# A helical minibinder against a Bacteroidota RNA methyltransferase

The site on this Bacteroidota RNA methyltransferase poses a problem of mixed chemistry: nonpolar side chains lie close to serines, a histidine and charges of both signs. A binder has to cover the oily surface while leaving the polar groups access to water or a suitable partner. Every structure here is a model, and every effect on binding comes from computation, with no experiment behind it.

Target sequence: MQKLPHNDIVRISPNNLSTTERHPIVLLLDNIRSAHNVGSSLRSADGALIEQVILSGYSPSPDHKSAMKTALGAQDFVPWTQSVDPAQTIRDYKKKGYIIAALEITDSPTQVDELSMSHFPLLLIAGNEVNGVSDEIMNLCDLSIEIPQYGAKQSLNVSVAVGIALFNLVERYRSFAQPNLV

Starting binder, 73 residues: DSSLIEALKLFLRFMEAQVKEYKEDDDNDEEALKALKEYVTEVIEYFEENAGEDEEYAEIAKEFKELLKLLRQ

The binder meets the target with two helices. Helix 1 lies across target I164 and F167, with target E171 toward one end and R43 toward the other. Helix 2 runs from target K69 and H36, past V160, to I147 and L156. Each mutant is compared with the working design, the best sequence up to that point, and every swap is in the binder.

## The helix faces and their polar edges

The mutant carrying L10H and Y39T shows a large loss in predicted affinity. Binder L10 rests on target I12 and F167, and histidine keeps only F167. Binder Y39 spans target S40, S159 and V160 and hydrogen-bonds to the S159 backbone, whereas the short threonine reaches only V160. The salt bridge from binder D29 to target K69 also goes. Both swaps thin the packing, so either could be responsible.

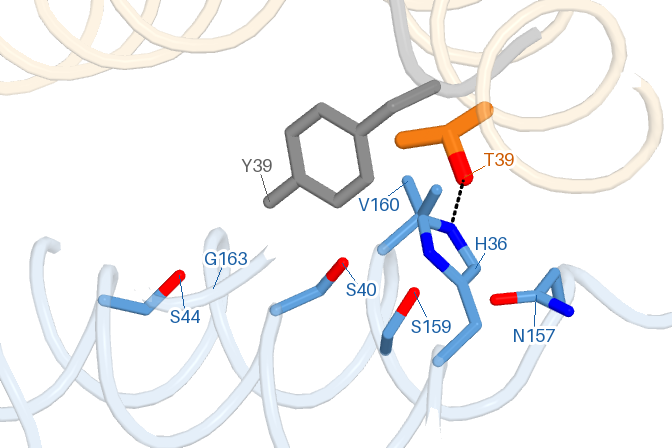
Y39T near target S40, S159 and V160, with the old side chain in gray, the new one in orange and target residues in blue. The close-ups each come from a single predicted structure, whose polar contacts are dashed; the text follows the consensus of the predictions, so the two can differ.

A quick pass on R13Y, F14R and E42W suggests badly weakened binding in the model. Originally, binder R13 grazes target V10, F14 sits against target R43, S44, G47 and F167, and E42 pairs with target K153. The mutant cannot be placed with confidence, so its contacts are unknown. Putting a positive charge beside target R43 and removing a salt bridge are both plausible costs.

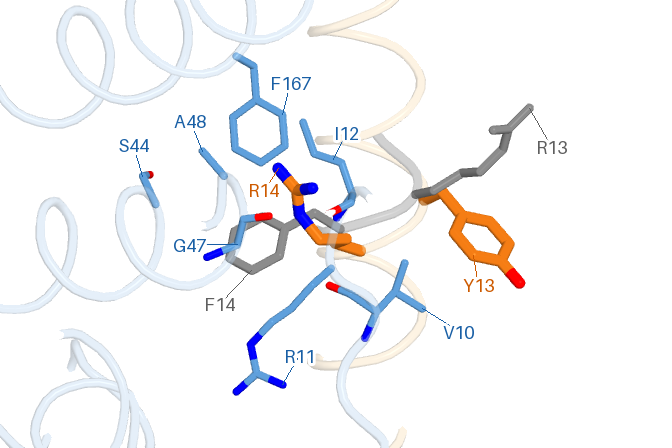
F14R and R13Y, laid onto the earlier design's pose, near target V10, S44, G47 and F167.

Under E21Y, E31L and L36Q, predicted binding is much worse. Binder position 21 trades packing on target I9 for a glancing touch on target L4. Binder E31 hydrogen-bonds to target H36 and S66, which leucine cannot do, and only its packing on target K69 survives. The new Q36 hydrogen-bonds to target R43, while binder Q18 loses its bond to that arginine. Stripping polar partners from the target may be the problem, though the swaps are not separated.

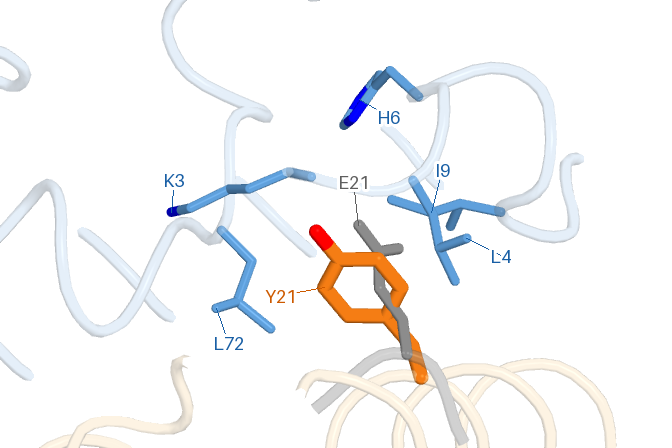
E21Y near target K3, L4 and I9.

For S3I, E6R and Y39F together, predicted affinity is about level, and the swaps are not kept. Binder I3 packs on target E171 and R172, where serine made little contact, and binder R6 adds a salt bridge to target E171. Binder F39 keeps the tyrosine's packing on target S40, S159 and V160 without its hydrogen bond. The ring may matter more than the hydroxyl, although gains elsewhere could mask a loss.

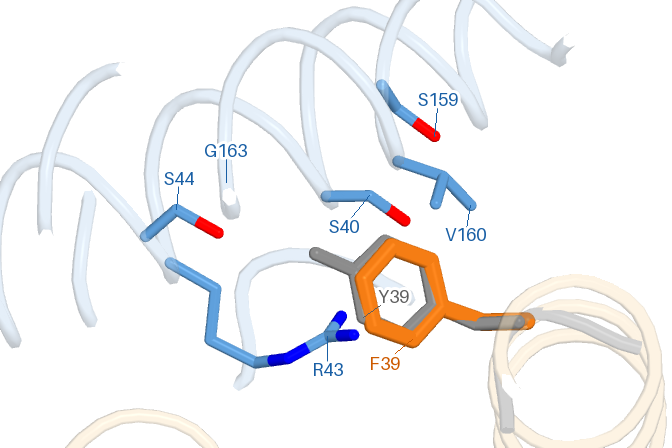
Y39F among target S40, S44, S159 and V160.

E21A seems roughly neutral for modelled binding and is set aside. Alanine gives up the glutamate's packing on target I9, and binder Q18 again loses its hydrogen bond to target R43. Neither contact appears essential in this setting.

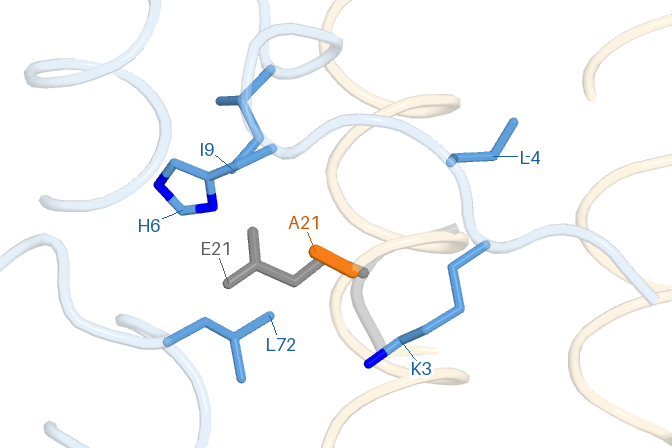
E21A near target K3, L4 and I9.

## The nonpolar surface from target I147 to F167

Under Y46I, binding is predicted to be far worse. Binder Y46 covers target I147, L156 and I164 and hydrogen-bonds to the backbone of target P148. Isoleucine touches only L156. Being hydrophobic is evidently not enough here: a short, branched side chain probably lacks the reach and breadth of the ring.

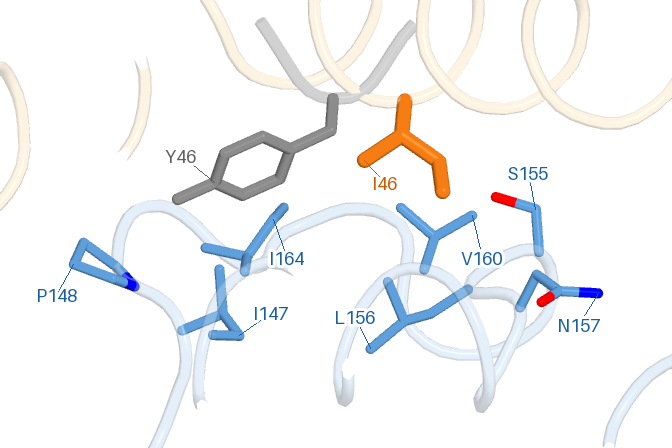
Y46I near target I147, P148, L156 and I164.

F11M leaves predicted affinity near parity and is not adopted. Methionine meets the same target residues as phenylalanine: G163, I164 and F167. Nearby contacts reshuffle, with binder E42 gaining a hydrogen bond to the target N157 backbone and binder Y39 losing its bond to target S159. Position 11 seems to need nonpolar bulk more than an aromatic ring as such.

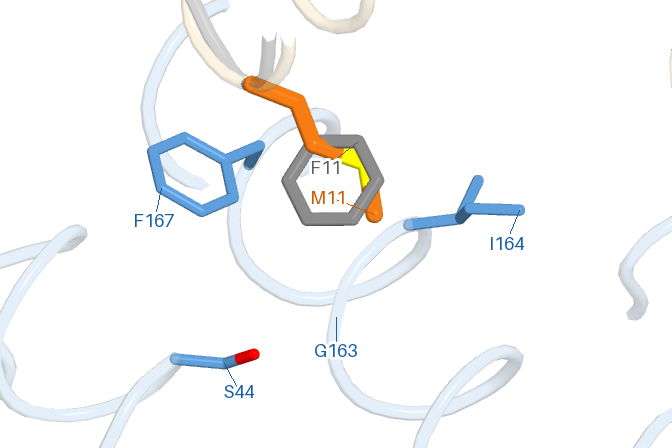
F11M against target G163, I164 and F167.

The pair L4I and A32Q seems to hurt modelled binding severely. Binder I4 retains the leucine's contact with target N168 and adds P148. Binder Q32 still packs on target K69, as alanine did, and also bonds to its backbone and reaches target L72. The contacts only increase, so they do not explain the loss.

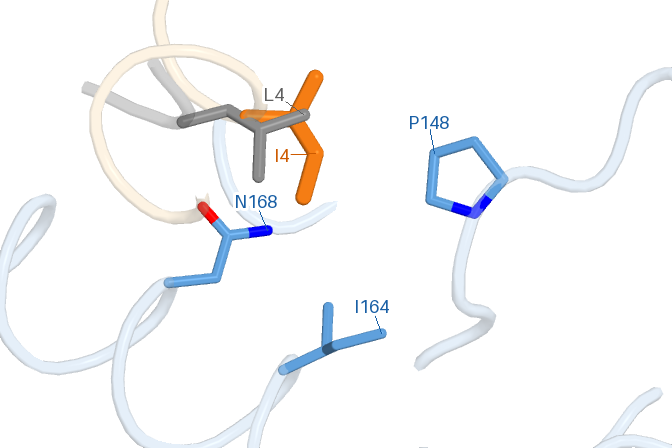
L4I near target P148, I164 and N168.

Under F14M, predicted binding is better, and this mutant becomes the working design. The phenylalanine lies against target R43, S44, G47 and F167, while methionine packs on just G47 and F167. Binder Q18 gains a hydrogen bond to the backbone of target R43. A slimmer, flexible nonpolar side chain may fit this partly polar spot more easily and let Q18 settle closer.

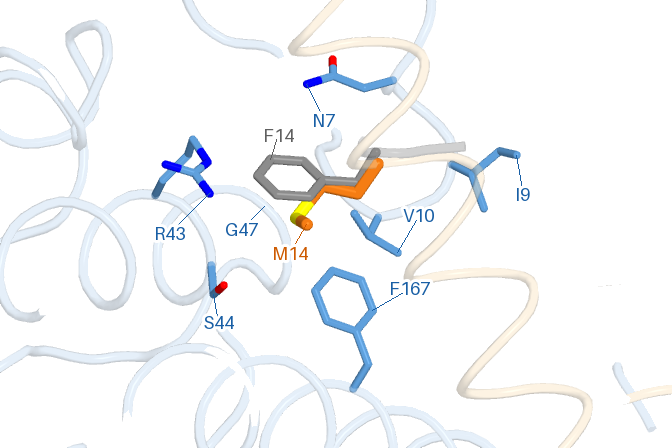
F14M near target R43, S44, G47 and F167.

Combining L10Y with Y46I brings a steep drop in predicted affinity. In the working design, binder L10 packs on target I9 and F167, and Y46 covers target I147, L156 and I164. The mutant yields no reliable pose. Y46I was already very costly alone, so little can be concluded about tyrosine at position 10.

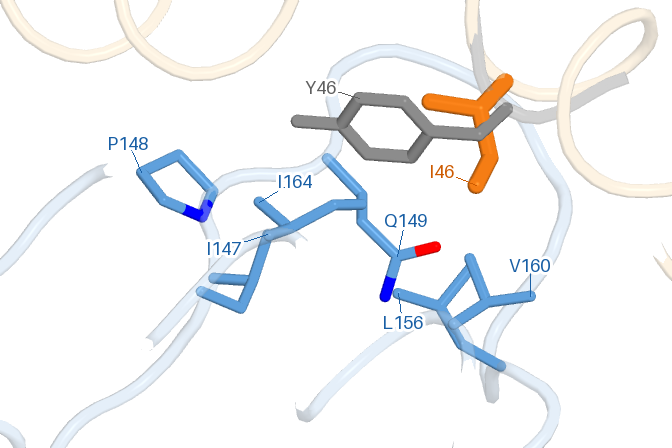
Y46I near target I147, L156, V160 and I164.

## Around target H36, R43 and L72

A look at Y22R with E45K points to much weaker computed binding. Binder Y22 only brushes target L72, and arginine does little more, brushing target H36 and L72. Position 45 has no stable target contact before or after, yet the binder takes up a different pose. Local contacts do not account for this. Added positive charge facing a target with several basic residues is one possible cause.

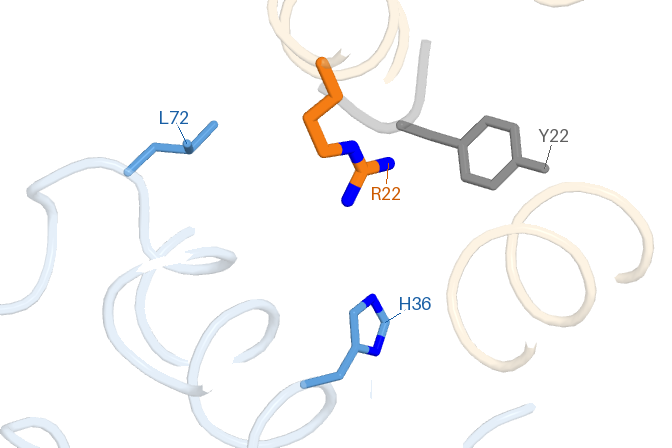
Y22R near target H36 and L72, with the old binder laid onto the new pose.

Under L36E, predicted binding is substantially worse. The leucine makes only light contact with target R43 and L72. Glutamate forms a salt bridge with R43 and hydrogen-bonds to target H36, but the pose shifts: binder E31 loses its hold on H36, and binder E6 leaves target E171. The new charge seems to win its partners at the expense of the existing fit.

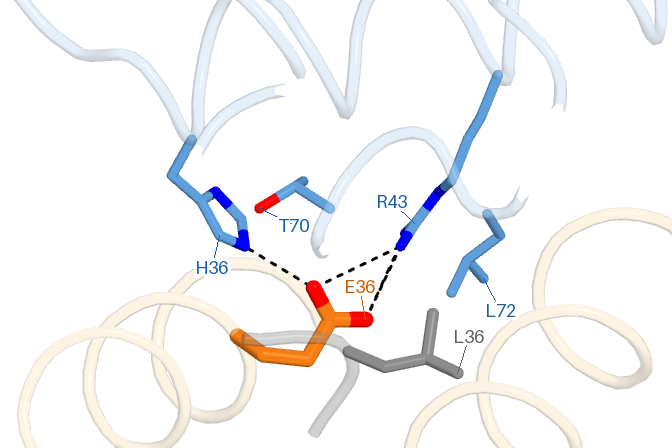
L36E among target H36, R43, T70 and L72.

A35S gives roughly unchanged predicted affinity, so alanine stays. Where alanine just skims target H36 and T70, serine hydrogen-bonds to the first and packs on the second. Binder E31 also gains a salt bridge to target K69. These polar contacts may only repay the cost of taking the groups out of water.

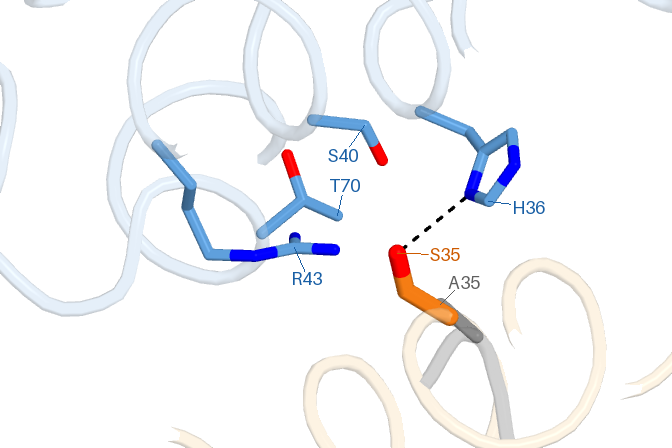
A35S near target H36 and T70.

## Target E171 and the central packing

E6R with G52E seems to help binding in the model, and both swaps enter the working design. Binder E6 lies against target E171, like charge against like, and arginine keeps that packing while forming a salt bridge. Position 52 has no lasting target contact as either residue, though glutamate generally favors a helix more than glycine does. The charge pairing is an attractive explanation, but E6R also appeared in an earlier neutral mutant and cannot take sole credit.

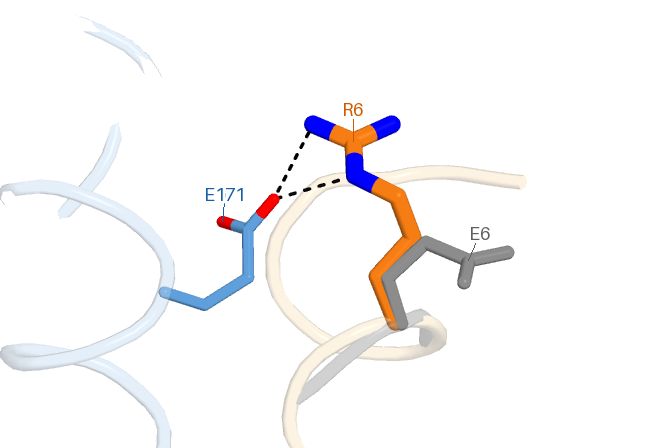
E6R beside target E171.

Under D1S, F11Q and A35M, binding to the target is predicted to be far poorer. Binder S1 grazes target D113, where aspartate had no stable contact. Binder Q11 keeps target F167 but loses the phenylalanine's packing on G163 and I164. Binder M35 adds target T70 to alanine's contact with H36, while binder E31 gains a salt bridge to target K69 and loses its bond to S66. Since methionine was tolerated at position 11, a polar amide on this oily patch is a likely culprit, though crowding at position 35 may contribute.

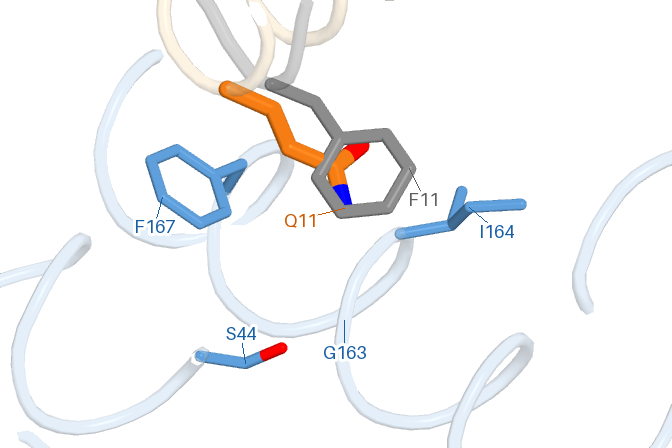
F11Q near target G163, I164 and F167.

The mutant with A7G, V43S and Y46F gains predicted affinity, and all three swaps are carried forward. Binder G7 loosens alanine's packing on target N168 and E171, and binder S43 barely reaches target V160, which valine packed against. Binder F46 still covers target I147, L156 and I164, without the hydrogen bond to P148. Elsewhere, binder Y39 gains a hydrogen bond to target S44 and binder E31 a salt bridge to target K69. The smaller side chains may let the helices reseat, but no single swap can be credited.

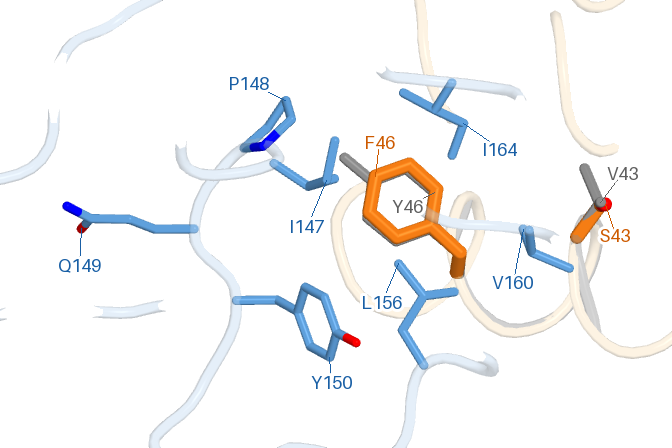
Y46F and V43S near target I147, L156, V160 and I164.

## The resulting complex

The best design overall carries E6R, A7G, F14M, V43S, Y46F and G52E. Its interface is modelled with confidence, and its predicted binding is far better than that of the starting binder.

Final sequence: DSSLIRGLKLFLRMMEAQVKEYKEDDDNDEEALKALKEYVTESIEFFEENAEEDEEYAEIAKEFKELLKLLRQ

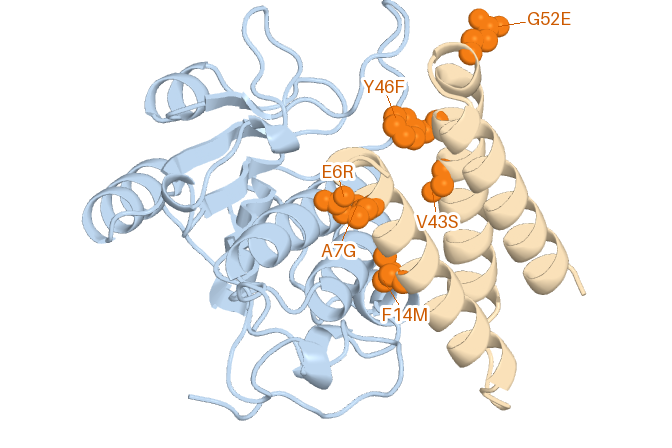
The whole final complex, with the target in pale blue, the binder in pale orange and side chains that differ from the start as orange spheres.

## What this target wants from a binder

The predictions favor large nonpolar side chains at the center of the interface. Binder position 46 does well with an aromatic ring across target I147, L156 and I164, and the hydroxyl appears dispensable. Position 11 takes phenylalanine or methionine over target G163, I164 and F167. Beside target F167, methionine is preferred to phenylalanine at position 14, and leucine remains at position 10. A ring at position 39, covering target S40, S159 and V160, also looks useful, though that evidence comes from combined swaps.

At the edges, the favored design pairs binder R6 with target E171, Q18 with target R43, D29 with target K69, and E31 with target H36, S66 and K69. Small residues are accepted at positions 7, 35 and 43.

The clearest things to avoid are a short, branched side chain at position 46 and an acid at position 36. Polar replacements at positions 10, 11, 14 and 39 are suspect too, although each was tried only alongside other swaps. An extra hydrogen bond or salt bridge does not by itself raise predicted affinity, and the models favor keeping the central packing and the overall pose intact.